The target is an antibiotic biosynthesis monooxygenase from Planctomycetaceae, or possibly one domain of it: MALSELHPLAQEVSAQLGDHQGEFHMLVRFQVRNEHGPQLLNAFKTPITETRKEEGNIGYRVVQLATSQETFVVLEHWRNLAALDSHLKQPYLATLLDNLEPILTEPPAVDVFIEK

The starting binder is a nanobody: QVQLQESGGGLVQAGGSLRLSCAASGNRFPPPYMGWYRQAPGKERELVASILESGVTVYADSVKGRFTISRDNAKNTVYLQMNSLKPEDTAVYYCAALTFFSIFGGGPGVDGIAYWGQGTQVTVSS

Co-folded model of the target and the binder:
């Protein structure tokens, strides 16, 4: 698949993966004020359910940093880059980010991992 | 709401150069995607070049080697350096952006772009 045909965030992940093909993990960190944790968790209810139904999704979990009420991480496991690209184009992610926009204190941070 | 303001267009002879600038305002975070598109009379708007926050770039085949996209996140600005201009580069050039909050459900295709500038005319005479 040509780079220009990928969703822009899949292009970013592609650059990190380099020549790696196949499965990878992502940690996507979200920062919110302490009082907004419940709002964030509520916004993720539908995305969690729908993402786990996607053929290319191996895992998708929302966790909270044990030492901070302000830090949440989505633990993602994808079959391949094409699976992530398909996911990023789903309408329920647009709804998710609309709900998160007023409460995020930092841009989401993404780290990409290759299982060893 | 993001506003995009282009500048730097104009009339230039074939073989000449122009530098377009696009200043963004209203965004809370640097847009993960910015790009330049163009629309010639009677044609559909098309991607010319795009740049990600990380610096990853994409160019249309027709401009590779002649055009260079860059961005300065501190100035919230994206640039298009256009060298070796040809009459077929004549078009209205539009700045485009996707923010973290508009990129989901969006994409680099024209229909997937959330924010457009008003455009700047580039005219290349033979």
């Amino acid at each position: 698949m040509a780079l220009s045909e990928l969703h822009p965030l899949a292009q970013e992940v592609s650059a990190q993966l380099g020549d790696h093909q196949g499965e990878f993990h992502m940690l996507v960190r979200f920062q919110v004020r302490n009082e907004h944790g419940p709002q964030l968790l509520n916004a993720f209810k539908t995305p969690i359910t729908e993402t786990r139904k996607e053929e290319g999704n191996i895992g998708y979990r929302v966790v909270q940093l044990a030492t901070s009420q302000e830090t949440f991480v989505v633990l993602e496991h994808w079959r391949n880059l094409a699976a992530l690209d398909s996911h990023l184009k789903q309408p329920y992610l647009a709804t998710l980010l609309d709900n998160l926009e007023p409460i995020l204190t930092e841009p989401p941070a993404v780290d990409v991992f290759i299982e060893k | 709401q993001v506003q995009l303001q282009e500048s730097g267009g104009g009339l230039v002879q074939a073989g000449g150069s122009l530098r377009l600038s696009c200043a963004a305002s209203g965004n809370r975070f640097p847009p993960p995607y910015m790009g330049w598109y163009r629309q010639a009379p009677g044609k559909e708007r098309e991607l010319v070049a795009s740049i990600l926050e990380s610096g990853v770039t994409v160019y249309a085949d027709s401009v590779k080697g002649r055009f260079t996209i860059s961005r300065d996140n501190a100035k919230n600005t994206v640039y298009l350096q256009m060298n070796s201009l040809k009459p077929e580069d004549t078009a209205v050039y539009y700045c485009a952006a996707l923010t973290f909050f508009s990129i989901f459900g969006g994409g680099p295709g024209v229909d997937g772009i959330a924010y457009w500038g008003q455009g700047t005319q580039v005219t290349v005479s033979s």

The site combines the target's N-terminal region, from Leu3 to Ala15, with a largely helical stretch from Leu88 to Pro102 and the loop that follows it to Pro108. Leucines and prolines make much of this surface nonpolar, with acidic residues such as Glu12, Asp98 and Glu101 among them. The nanobody meets it with all three of its binding loops, CDR1, CDR2 and CDR3. Residues are numbered sequentially along each chain, not by an antibody scheme.

Every structure and binding outcome here is computed, and none is measured. Each variant makes one mutation in the running best, which at first is the starting nanobody.

## Leu52 to Arg

With Leu52 changed to Arg, the binder is predicted to rank far below the running best. Leu52 sits in CDR2 and rests against the target's Pro8, Gln11 and Glu12. Arginine might seem a natural partner for that glutamate, but the model finds no reliable placement for this variant, so there are no new contacts to interpret. One possibility is that a long, charged side chain fits poorly where leucine lies snugly against the helix. Leu52 stays.

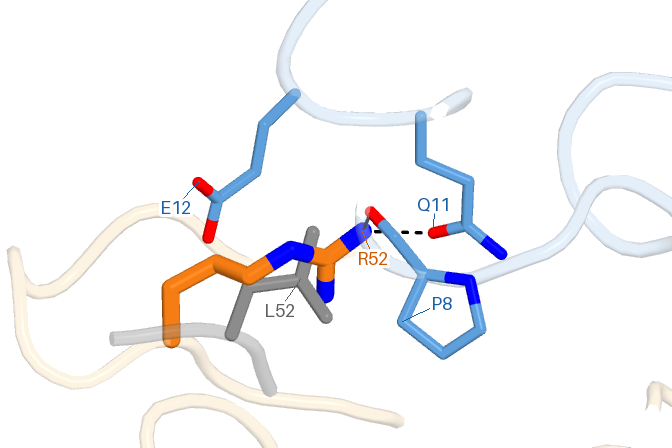
Leu52 to Arg near the target's Pro8, Gln11 and Glu12, with the old side chain in gray, the new one in orange and target residues in blue. Only one of the repeated predictions is pictured each time, with dashes for its possible hydrogen bonds; only those that persist from model to model count as bonds in the text.

## Leu52 to Val

The Leu52 to Val variant is predicted to be much the same as the running best in binding. The shorter valine still touches the target's Pro8 and Glu12, though it no longer reaches Gln11. Next door, the backbone of the binder's Glu53 gains a hydrogen bond to Glu12. A smaller nonpolar side chain seems to do the job here, but with no clear gain, leucine is kept.

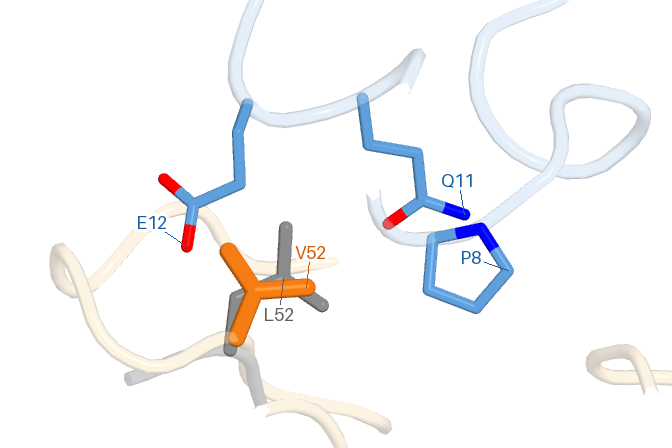
Leu52 to Val, shown with the target's Pro8, Gln11 and Glu12.

## Tyr33 to Leu

Following the mutation of Tyr33 to Leu, the modelled complex shows impaired binding. This CDR1 position touches the target's Pro8 with either side chain, and the binder's Phe100 even picks up a contact with the target's Leu97, so the contacts alone don't explain the drop. Aromatic rings often stack well against proline, and leucine may be a poorer match for it. Tyr33 remains.

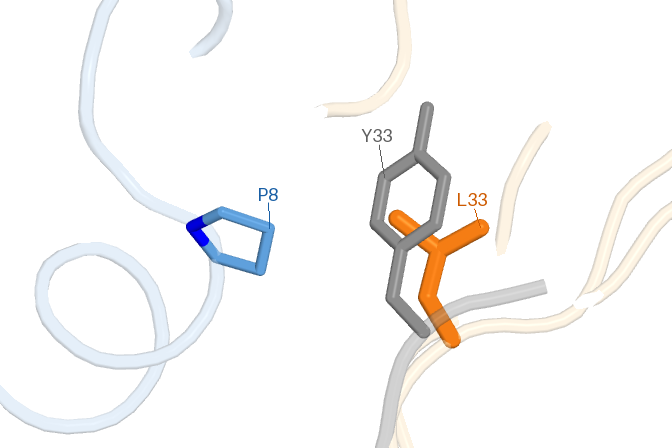
Tyr33 to Leu beside the target's Pro8.

## Pro32 to Phe

Should Pro32 become Phe, recognition of the target is expected to improve. The proline, in CDR1, only grazes the target's Leu9 and Glu12, whereas phenylalanine settles against Pro8 and Leu9. A large ring plausibly covers nonpolar surface that proline leaves underused.

The surrounding interface shifts too. The binder's Val56, Phe100 and Phe104 gain contacts with the target's Ala15, Leu97 and His7, respectively. Meanwhile its Leu52 lets go of Pro8, its Ile103 lets go of Leu9, and its Ser54 loses a backbone hydrogen bond to Glu12. The trade is favorable overall, and the Phe32 variant becomes the running best.

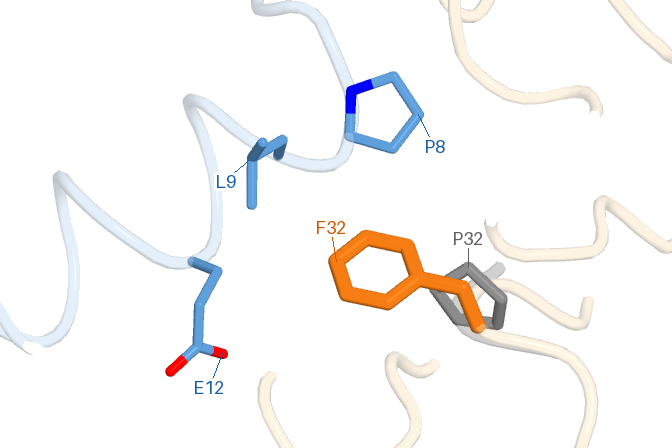
Pro32 to Phe, shown with the target's Pro8, Leu9 and Glu12.

## Phe32 to Ala

The Phe32 to Ala variant probably binds less strongly than the running best, according to the model. Alanine makes no lasting contact with the target, giving up the ring's hold on Pro8 and Leu9. Several neighbors return to their earlier arrangement: the binder's Leu52 regains Pro8 and its Ile103 regains Leu9, while its Phe100 trades Leu97 for Pro107 and its Phe104 loses His7.

This suggests that the benefit at position 32 comes from the large ring, and not simply from removing proline. Phe32 is retained.

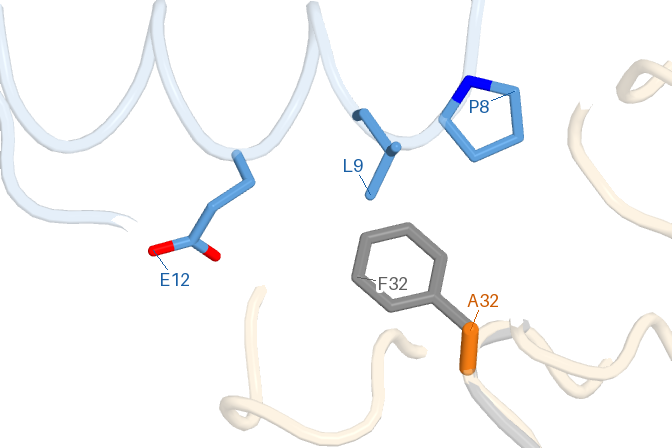
Phe32 to Ala, shown with the target's Pro8, Leu9 and Glu12.

## Gly105 to His

With Gly105 changed to His, the binder is predicted to rank above the running best. Glycine, in CDR3, has no side chain to offer and merely brushes the target's Leu88 and Ala94. Histidine reaches the target's Asp98, lying against it and forming a hydrogen bond.

An imidazole ring can donate a hydrogen bond to a carboxylate, and this added polar contact beside the nonpolar patch is the likely source of the gain. The running best now carries both Phe32 and His105.

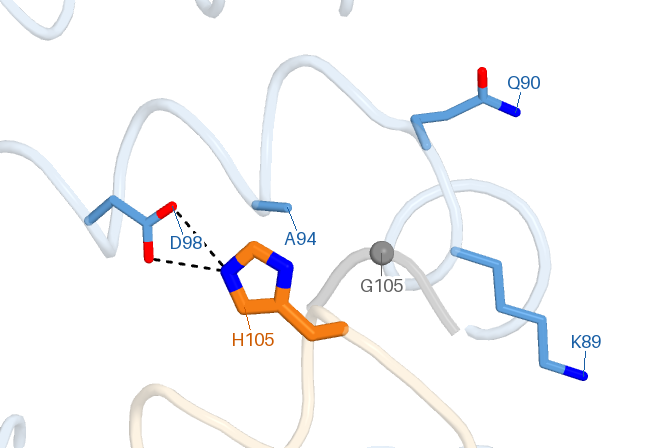
Gly105 to His, shown with the target's Lys89, Gln90, Ala94 and Asp98.

## Glu53 to Leu

The Glu53 to Leu variant is computed to be about as strong a binder as the running best. Neither side chain at this CDR2 position holds a steady contact with the target. Removing a negative charge might look useful against a site with several acidic residues, but this one appears too far away to matter. Glu53 stays.

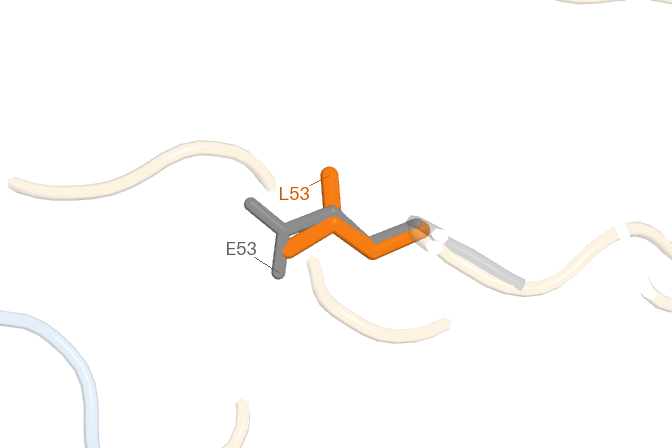
Glu53 to Leu, with no target residue close enough to be drawn.

## Phe104 to Met

Following the mutation of Phe104 to Met, the complex shows weaker predicted binding. In CDR3, Phe104 nestles among the target's His7, Leu88, Leu93, Ala94 and Leu97. Methionine touches all the same residues, so the loss isn't explained by a missing partner. A broad, rigid ring may fill this mostly hydrophobic pocket better than a slim, flexible chain. Phenylalanine is kept.

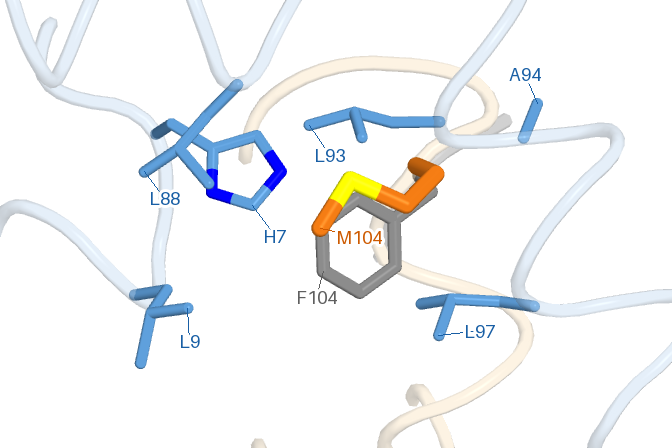
Phe104 to Met among the target's His7, Leu9, Leu88, Leu93, Ala94 and Leu97.

## Phe100 to Val

Should Phe100 become Val, recognition of the target is expected to continue largely unaltered. This CDR3 phenylalanine spans the target's Leu9, Leu97 and Pro108, and valine keeps only Pro108. The lost leucine contacts seem to add little, perhaps because other binder residues also cover them: Phe32 touches Leu9, and Phe101 and Phe104 touch Leu97. The mutation brings no advantage and is not carried forward.

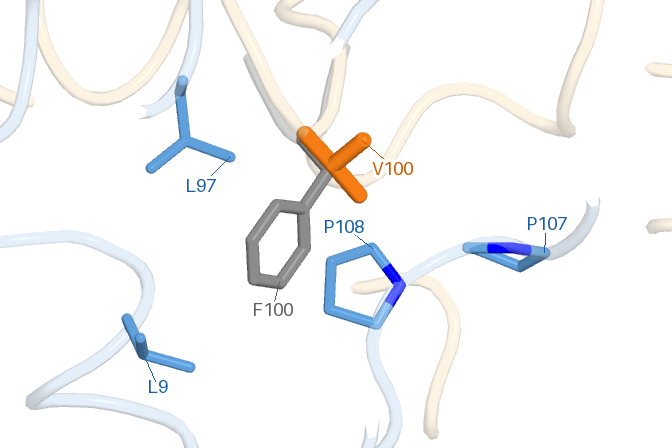
Phe100 to Val, shown with the target's Leu9, Leu97, Pro107 and Pro108.

## Phe100 to Ile

The Phe100 to Ile variant probably binds about as strongly as the running best, by the same modelling. Like valine, isoleucine touches only the target's Pro108. The binder's His105 also stops lying closely against the target's Asp98, at no evident cost. Together these variants suggest that a modest nonpolar side chain is enough at position 100. The running best keeps Phe100.

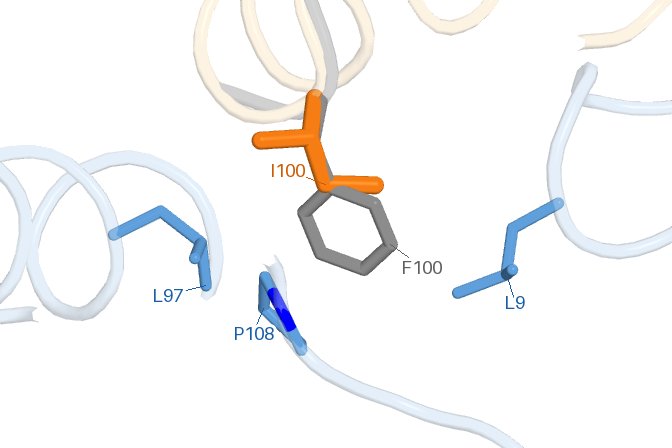
Phe100 to Ile, shown with the target's Leu9, Leu97 and Pro108.

## Leu52 to Gln

With Leu52 changed to Gln, the binder falls far below the running best in predicted binding. In this background, leucine lies against the target's Gln11 and Glu12. Glutamine exchanges that packing for a hydrogen bond to the backbone of the target's Pro8. The binder's Val56 gains a contact with Glu12, but its Tyr33 loses Pro8.

The new hydrogen bond seems poor payment for the lost packing, possibly because a polar amide must shed water to sit here. Leu52 stays.

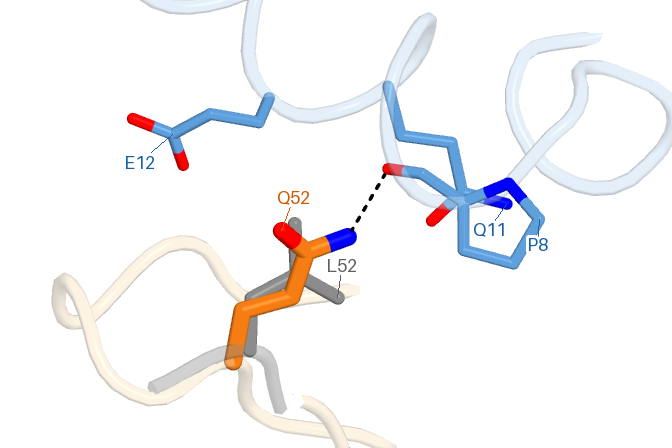
Leu52 to Gln, shown with the target's Pro8, Gln11 and Glu12.

## Leu52 to Glu

The Leu52 to Glu variant is predicted to be a much weaker binder than the running best. Leucine's packing against the target's Gln11 and Glu12 gives way to a negative charge close to that of Glu12. The binder's Tyr33, Val56 and Val58 lose their contacts with the target's Pro8, Ala15 and Leu3, respectively, although its Phe29 gains one with Leu104.

Repulsion probably contributes, but neutral glutamine also fares badly, so the loss of a nonpolar side chain looks like the shared problem. The mutation is dropped.

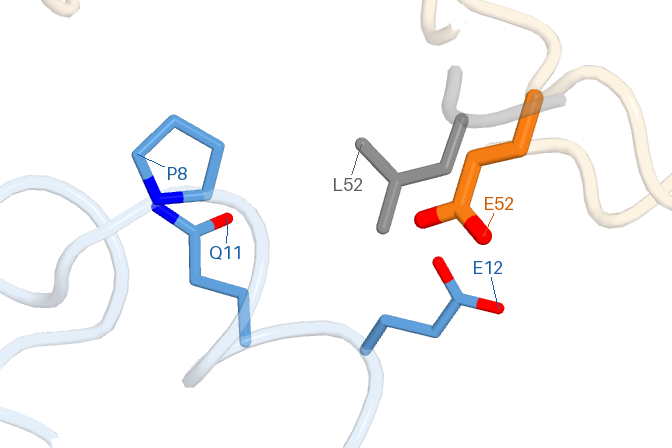
Leu52 to Glu, shown with the target's Pro8, Gln11 and Glu12.

## Arg28 to Ser

Following the mutation of Arg28 to Ser, the modelled complex shows poorer binding. From CDR1, arginine hydrogen-bonds to the backbone of the target's Glu101 and Leu104, where a helix gives way to a loop. Serine makes no steady contact, presumably because it is too short. The binder's Phe29 also loses the target's Thr105 and its Phe100 loses Leu97, while its Phe101 gains Pro108.

Backbone carbonyls at the end of a helix are good partners for arginine, which may anchor this edge of the interface. Arg28 is retained.

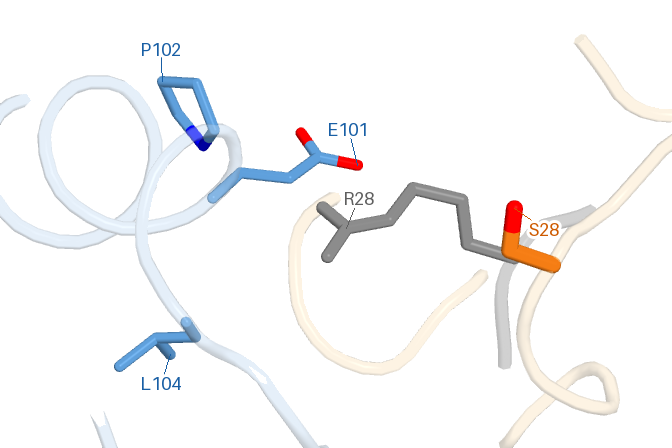
Arg28 to Ser, shown with the target's Glu101, Pro102 and Leu104.

## Leu52 to Arg, alongside Phe32 and His105

Should Leu52 become Arg in the current background, recognition of the target is expected to deteriorate. This time the model does place the arginine. Where leucine simply rests against the target's Gln11 and Glu12, arginine hydrogen-bonds to Gln11 and lies along Glu12, forming a salt bridge with it.

The binder's Phe101 gains the target's Pro108, but its Tyr33, Val56 and Val58 lose Pro8, Ala15 and Leu3, just as with glutamate at position 52. Even a complementary charge apparently cannot make up for disturbing the nonpolar packing nearby. Leucine stays.

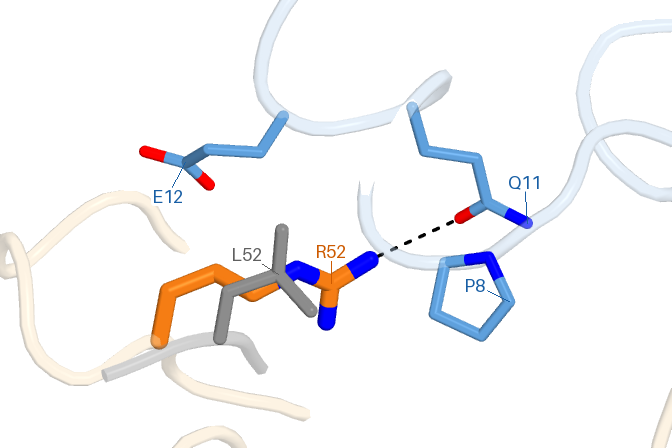
Leu52 to Arg in the Phe32 and His105 background, shown with the target's Pro8, Gln11 and Glu12.

## Phe104 to Val

The Phe104 to Val variant probably binds less strongly than the running best in the predicted complex. Valine only skims the target's His7 and Ala94, and no longer reaches Leu88, Leu93 or Leu97. Its CDR3 neighbors suffer too: Ile103 loses the target's Pro8, and His105 loses both its hydrogen bond and its packing with Asp98.

Taken with the methionine result, this suggests that the pocket needs the size and shape of the ring, which may also help position the loop. Phe104 is kept.

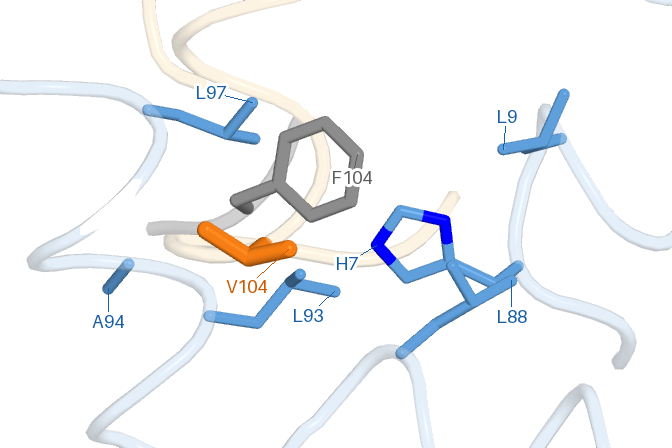
Phe104 to Val, shown with the target's His7, Leu9, Leu88, Leu93, Ala94 and Leu97.

## What this target wants

The best design overall carries Pro32 to Phe and Gly105 to His. It has a confidently modelled interface and is predicted to bind far better than the starting nanobody.

Its sequence is: QVQLQESGGGLVQAGGSLRLSCAASGNRFPPFYMGWYRQAPGKERELVASILESGVTVYADSVKGRFTISRDNAKNTVYLQMNSLKPEDTAVYYCAALTFFSIFHGGPGVDGIAYWGQGTQVTVSS

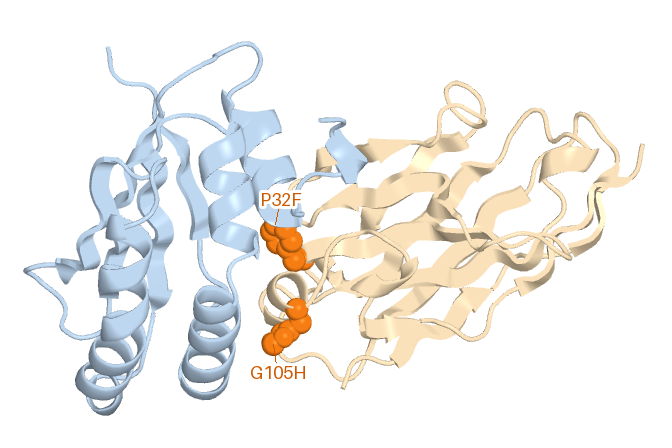
The whole final complex, with the target in pale blue, the binder in pale orange and the side chains that differ from the start as orange spheres.

The predictions favor aromatic rings on the target's nonpolar surfaces: the binder's Phe32 against Pro8 and Leu9, its Tyr33 against Pro8, and its Phe104 in the pocket lined by His7, Leu88, Leu93, Ala94 and Leu97. They also favor hydrogen-bond donors with enough reach, namely the binder's Arg28 for the backbone of Glu101 and Leu104, and its His105 for Asp98.

Binder position 52 does best with a nonpolar side chain, either leucine or valine. Position 100 accepts valine or isoleucine in place of phenylalanine, and position 53 is indifferent between glutamate and leucine. The binder's Phe29, Ser54, Val56, Val58, Phe101 and Ile103 also touch the target, but their preferences are untested.

The predictions argue against replacing the rings at 32, 33 and 104 with smaller or more flexible side chains, against shortening Arg28, and against putting a polar or charged residue at 52, even one that can pair with the target's Glu12.